Side-chain choices for a minibinder against a vesicle-fusing ATPase

How can one small protein satisfy both strands, whose backbones need hydrogen-bond partners, and helices that mix greasy side chains with charged ones? This site on the vesicle-fusing ATPase of an unclassified Rotaria poses that problem for a 63-residue minibinder. All structures and outcomes here are computed predictions, untested by experiment.

Target: MIYLDNILLIGTTNFLEVIDPALLRPGRIEKVIKIELPNAVARSAIFDIYTKALIRNGALNQDVDINHIINRTEGMTGAHVERIVRLVVHAAMRRDILERDKLDITEEQGEALEVCNRDFIEALSKISI

Starting binder: SNPAKYIIILGEPESKQEEKRIYRKAVKIIFKMLDELGEDEDPDLREAYLSALDFLFLQIRFN

Predicted complex (target, then binder):
Amino acid sequence: MIYLDNILLIGTTNFLEVIDPALLRPGRIEKVIKIELPNAVARSAIFDIYTKALIRNGALNQDVDINHIINRTEGMTGAHVERIVRLVVHAAMRRDILERDKLDITEEQGEALEVCNRDFIEALSKISI
Amino acid sequence: SNPAKYIIILGEPESKQEEKRIYRKAVKIIFKMLDELGEDEDPDLREAYLSALDFLFLQIRFN
């Protein structure tokens, strides 16, 4: 069990009953997030949503060269494309959340998460090798 | 197999901004757990962490 300010991350379990009932005492607010592992069809739908959300909602930095990325991914399977998008999103989160924290930038100074061209370059290098 | 996994986040957010701050802290913890987990050590647990990051990105960016 790990304590960090207002966060208690217990890890994963298949069953909620392993949660200590003392942690659910009155006067505490608990959020339990169920993460179901998606099947192949659901994974494809999730990554279609990621792609559309990135474009539609401005989560892509203007430096992203979409045509270059399309050319670099030509011939790749759908599974490779899904892995690239996941790697890109996770790299952006690592940069925005972990790297900024190392620079002692407060969370109030945070901006909207964006995927940058370097995230794609890094992800593509991990797949193409 | 593909059993359900639960990532448990306990907090008392006073606002949407506080809730996102809690989710950002959860992202830090999960990346630490992934960095400590060997690439092939526990594929189901690794996938649960990766799936949790997918969920947290949507909450932080689009909620």

Each mutant is compared with the parent, the best design so far, and its replacements are kept only where stated. Replaced residues belong to the binder, and their contact partners to the target.

1. Problem: Leu53, in the binder's second helix, rests against target His90 and Met93. What does Leu53Met do? Solution: The mutant scores far below the parent, with no reliable binding geometry. This spot may need leucine's compact branching over a longer, more flexible chain.

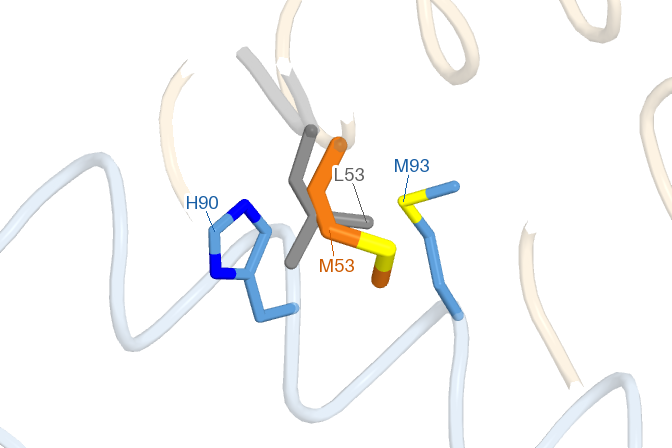
Leu53Met is shown with the old side chain gray, the new one orange, and target His90 and Met93 blue. Dashes in these pictures mark polar contacts in a single prediction; the description keeps to bonds found in a majority of the models.

2. Problem: Ala4 grazes the target around Thr13, Asp54 bonds to Tyr50, Arg86 and His90, and Phe62 touches Ala53 and Asn57. How do Ala4Trp, Asp54Gln and Phe62Trp fare? Solution: The mutant is a far poorer predicted binder and cannot be placed confidently. Losing the charge that pairs with Arg86 is a plausible cause, though the replacements are not separated.

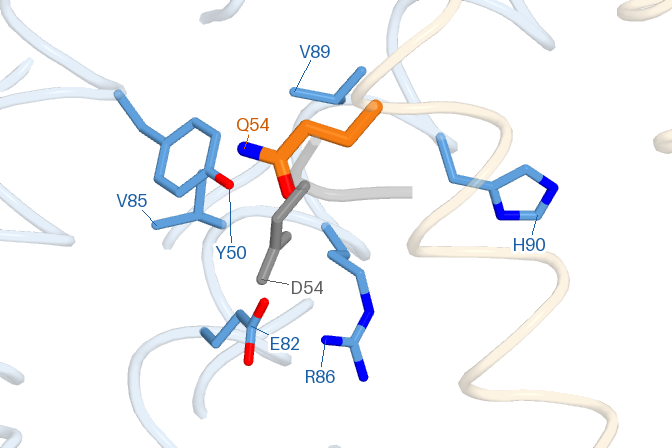
Asp54Gln is shown with target Tyr50, Arg86 and His90.

3. Problem: Lys5, in the binder's strand, shares a backbone hydrogen bond with target Ile35. What follows from Lys5Val? Solution: The mutant is expected to be a much stronger binder and becomes the parent. That bond persists, and new backbone bonds join binder Ala4 to Thr13 and binder Tyr6 to Gly11. Beta-branched valine favors extended backbones, so it probably steadies the strand pairing.

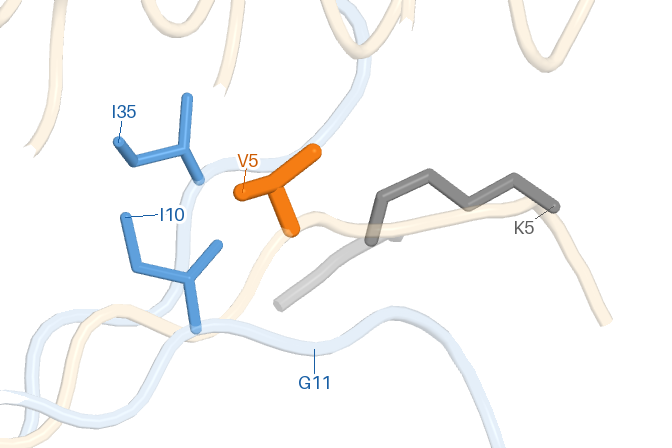
Lys5Val is shown near target Ile10, Gly11 and Ile35, with the old binder laid onto the new pose.

4. Problem: Asp35, in the first helix, forms a salt bridge with target Arg94. Does Asp35Glu matter? Solution: It scores below the parent. The bridge survives, so charge pairing does not explain the drop; the longer side chain may cost more to hold still.

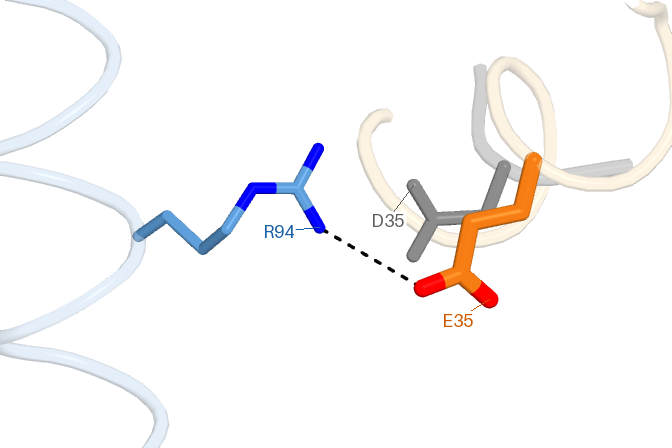
Asp35Glu is shown beside target Arg94.

5. Problem: Ala4 touches target Lys34 and Glu36, Tyr6 touches Thr12, Phe15, Leu16 and Lys34, and binder Gly11 bonds to Arg28's backbone. What of Ala4Gln, Tyr6Gln and Gly11Thr? Solution: Binding is far less likely, by the model. Both glutamines keep their backbone bonds, but Gln6 packs only against Lys34, and Thr11 trades the Arg28 bond for contact with target Ile7. Lost aromatic packing and a less pliable loop could both contribute.

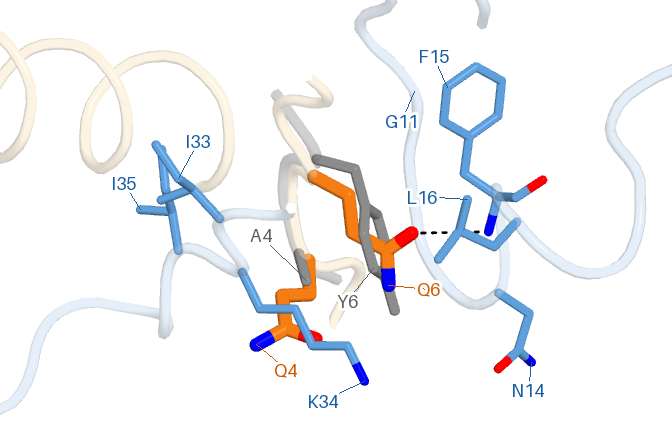
Tyr6Gln and Ala4Gln are shown with target Phe15, Leu16 and Lys34.

6. Problem: Ala4, just before the strand, bonds to target Thr13 and touches Lys34 and Glu36. How does Ala4Gly compare? Solution: It is a poorer predicted binder. Glycine retains the backbone bond but loses the packing, suggesting that even a methyl group helps seat this loop.

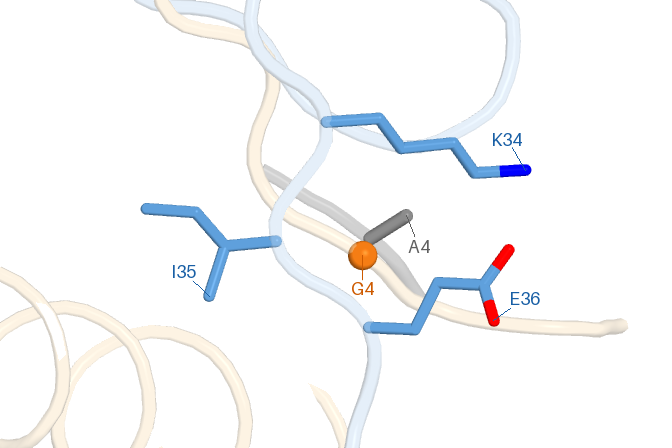
Ala4Gly is shown with target Lys34, Ile35 and Glu36.

7. Problem: In the second helix, Asp54 bonds to target Tyr50, Arg86 and His90, Phe55 covers Ile33 and Ile35, and Leu58 meets Ile49. What do Asp54Leu, Phe55Lys and Leu58Ile do? Solution: The mutant scores far below the parent. Leu54 packs without the polar bonds, Lys55 lies against both isoleucines, and Ile58 meets Tyr50. Erasing a polar network and putting charge on a greasy patch are both likely costs.

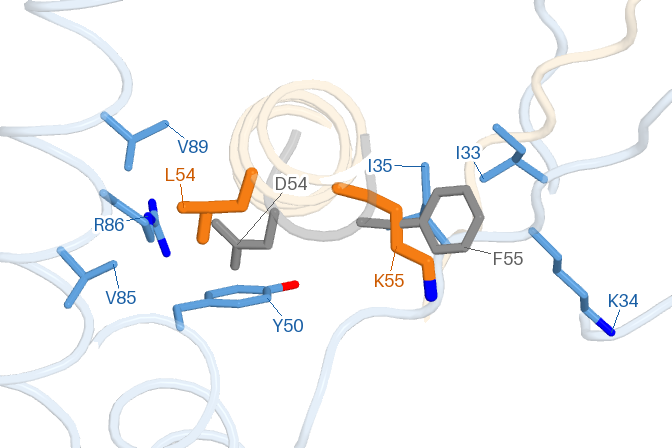
Asp54Leu and Phe55Lys are shown with target Ile33, Ile35, Tyr50 and Arg86.

8. Problem: Glu19, in the first helix, pairs with target Lys31. What happens with Glu19Asp? Solution: A weaker binder is expected. The salt bridge remains, but binder Ile29 and Met33 lose contact with target Tyr3 and Met1. Perhaps the shorter reach shifts the helix.

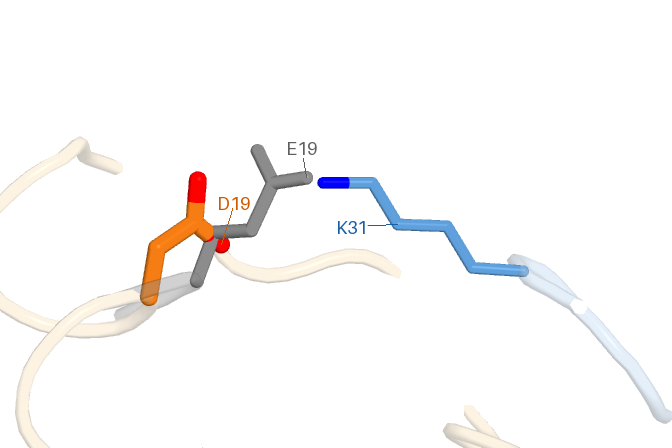
Glu19Asp is shown beside target Lys31.

9. Problem: Along the first helix, Arg24 pairs with target Asp96, Lys28 touches Ile97 and Leu98, and Lys32 bonds to Tyr3. How do Arg24Ile, Lys28Arg and Lys32Tyr fare? Solution: They score below the parent. Ile24 and Arg28 reach Ile105, and Arg28 bonds to Ile97's backbone, while Tyr32 finds no lasting partner. Losing the Asp96 and Tyr3 bonds may outweigh the gains.

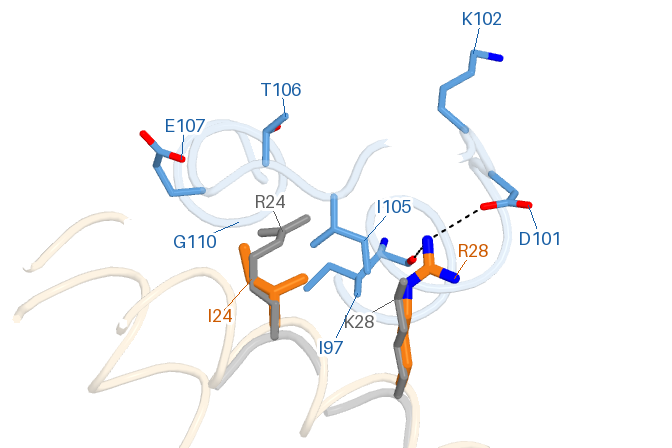
Arg24Ile and Lys28Arg are shown with target Ile97, Asp101 and Ile105.

10. Problem: Ala4 touches target Lys34 and Glu36, strand residue Ile9 lies against Lys31, and second-helix Leu50 meets Arg86 and His90. What of Ala4Trp, Ile9Leu and Leu50Phe? Solution: The mutant is a better predicted binder, and all three carry forward. Trp4 packs against Thr13, Leu16 and Lys34, Leu9 adds Ile33, and Phe50 keeps leucine's partners. Fuller packing may help, but no single replacement can take the credit.

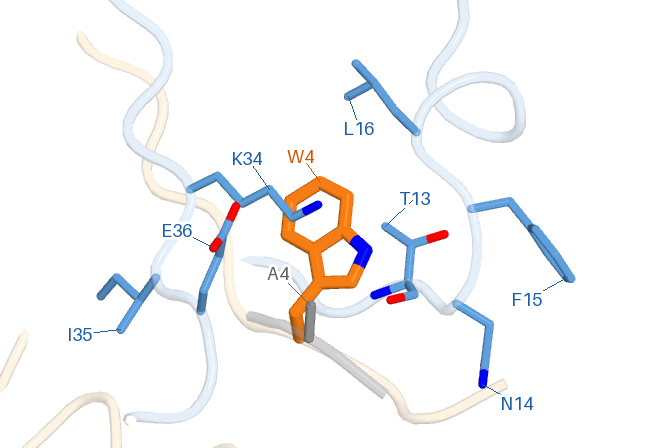
Ala4Trp is shown with target Thr13, Leu16 and Lys34.

11. Problem: Lys20 and Glu47, on separate helices, pair with target Glu107 and Arg86, while Phe62 touches Ile49. What follows from Lys20Leu, Glu47Ser and Phe62Glu? Solution: The model finds binding far less likely and yields no dependable complex. Removing salt bridges while making a hydrophobic contact acidic could explain this.

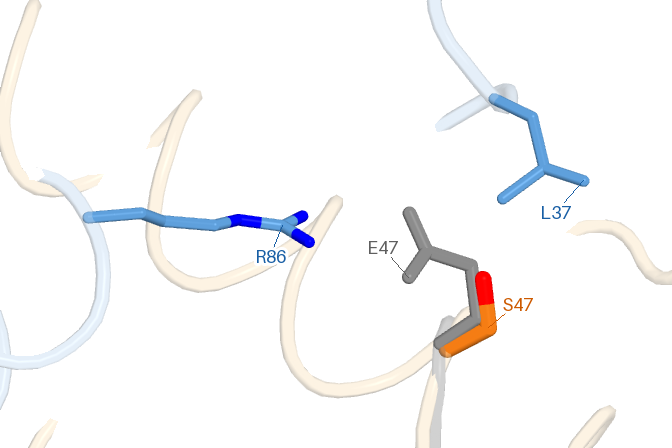
Glu47Ser is shown near target Leu37 and Arg86, with the mutant laid onto the parent's pose.

12. Problem: Leu9 touches target Lys31 and Ile33, loop residue Glu39 pairs with Lys126, and Phe55 covers Ile33 and Ile35. How do Leu9Asp, Glu39Ser and Phe55Ile compare? Solution: The mutant scores far below the parent, and its placement is uncertain. Aspartate suits strands and greasy neighbors poorly, making it one suspect.

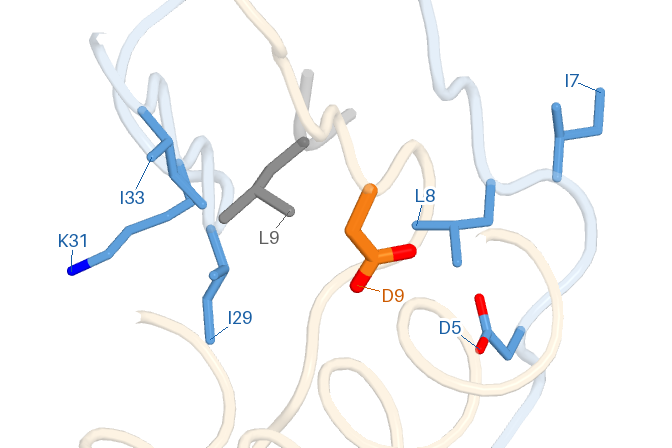
Leu9Asp is shown with target Ile7, Lys31 and Ile33.

13. Problem: Pro3 brushes target Thr13 and Asn14, Trp4 lies against Thr13, Leu16 and Lys34, and Phe62 meets Ile49. What do Pro3Asn, Trp4Lys and Phe62Gln do? Solution: A much weaker binder is expected, with no trustworthy bound arrangement. Both ends lose aromatic side chains, and Lys4 might repel target Lys34.

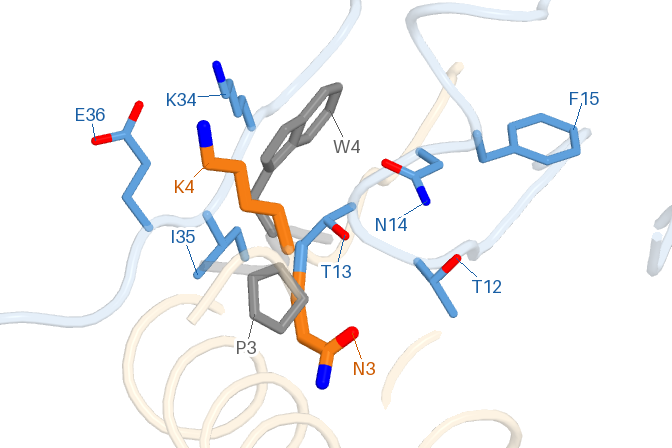
Trp4Lys and Pro3Asn are shown with target Thr13, Asn14 and Lys34.

14. Problem: Arg21 skims target Leu4 and Leu103, Arg24 pairs with Asp96 and touches Ile97, and Ala52 meets Ile35. What of Arg21Ala, Arg24Ile and Ala52Val? Solution: This is a far poorer predicted binder. Ala21 has no stable contact, Ile24 reaches only Ile105, and Val52 still meets Ile35. The lost salt bridge may matter again, and valine may crowd the second helix.

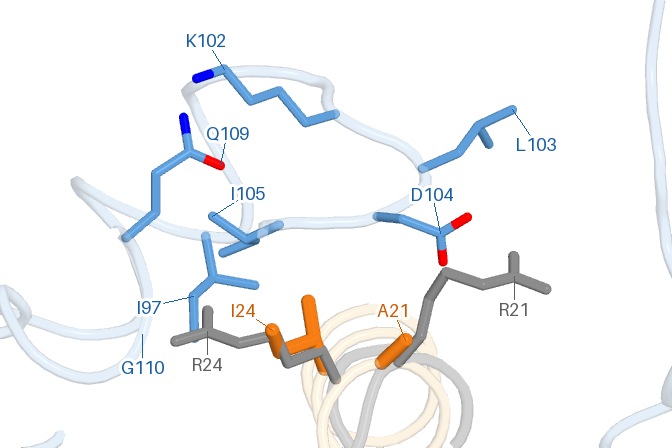
Arg24Ile and Arg21Ala are shown with target Ile97, Leu103 and Ile105.

15. Problem: Trp4 touches target Thr13, Leu16 and Lys34, Leu9 touches Lys31 and Ile33, and Arg61, ending the second helix, bonds to Glu111's backbone. How do Trp4Ala, Leu9Ile and Arg61Tyr fare? Solution: The mutant scores above the parent and replaces it. Ala4 and Ile9 give up some packing, while Tyr61 hydrogen-bonds to Asp96 and rests against Glu111 and Leu113. A hydroxyl-bearing ring plausibly suits this mixed surface, although its effect is not isolated from the reversions.

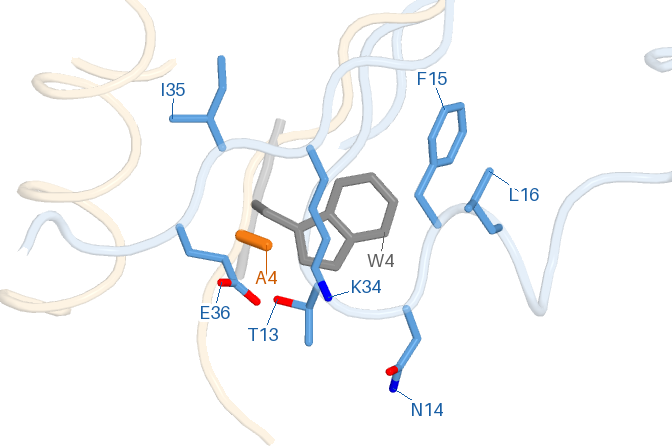
Trp4Ala is shown with target Thr13, Leu16 and Lys34.

16. Problem: Glu47 and Asp54 both pair with target Arg86, Asp54 also bonds to Tyr50 and His90, and Phe55 covers Ile33 and Ile35. What happens with Glu47Ile, Asp54Ser and Phe55Ile? Solution: Binding is far less likely, by the model. Ile47 touches Leu37 and Pro38, Ser54 touches Ile46 and Tyr50 without the polar bonds, and Ile55 reaches only Ile35. Depriving Arg86 of both acids probably contributes.

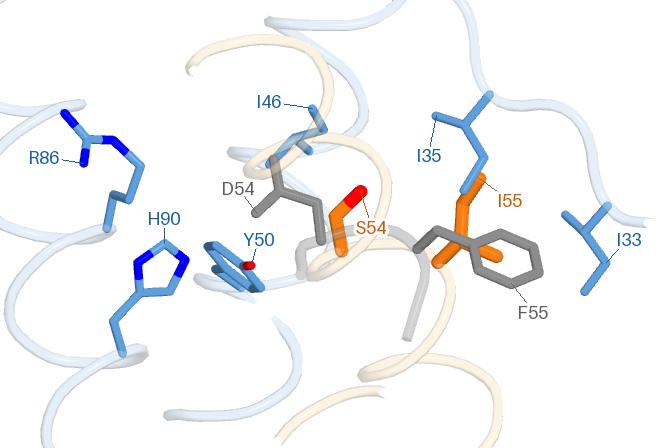
Asp54Ser and Phe55Ile are shown with target Ile33, Ile35, Tyr50, Arg86 and His90.

The best design is mutant 15, which scores far above the start and differs from it by Lys5Val, Leu50Phe and Arg61Tyr.

Final binder: SNPAVYIIILGEPESKQEEKRIYRKAVKIIFKMLDELGEDEDPDLREAYFSALDFLFLQIYFN

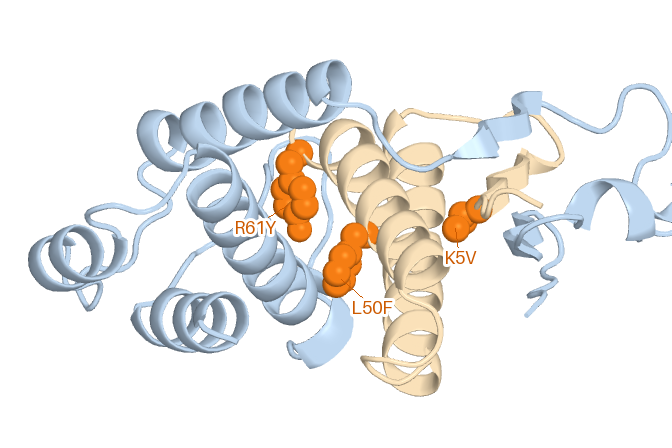
The final complex shows the target pale blue, the binder pale orange, and side chains differing from the start as orange spheres.

The predictions favor a binder whose residues 4 to 11 pair with the target's backbone. Valine at 5 is the only gain demonstrated alone. Around it, they favor alanine over glycine at 4 and, less certainly, tyrosine at 6, isoleucine or leucine at 9, and glycine at 11.

On the helices, they favor leucine at 53, glutamate at 19 and aspartate at 35, where even conservative replacements score lower. Combined mutants suggest acids at 47 and 54 facing target Arg86, arginine at 24 facing Asp96, phenylalanine at 55 over Ile33 and Ile35, and aromatic rings at 50, 61 and 62. The predictions argue against stripping those salt bridges or placing charge against the target's isoleucines.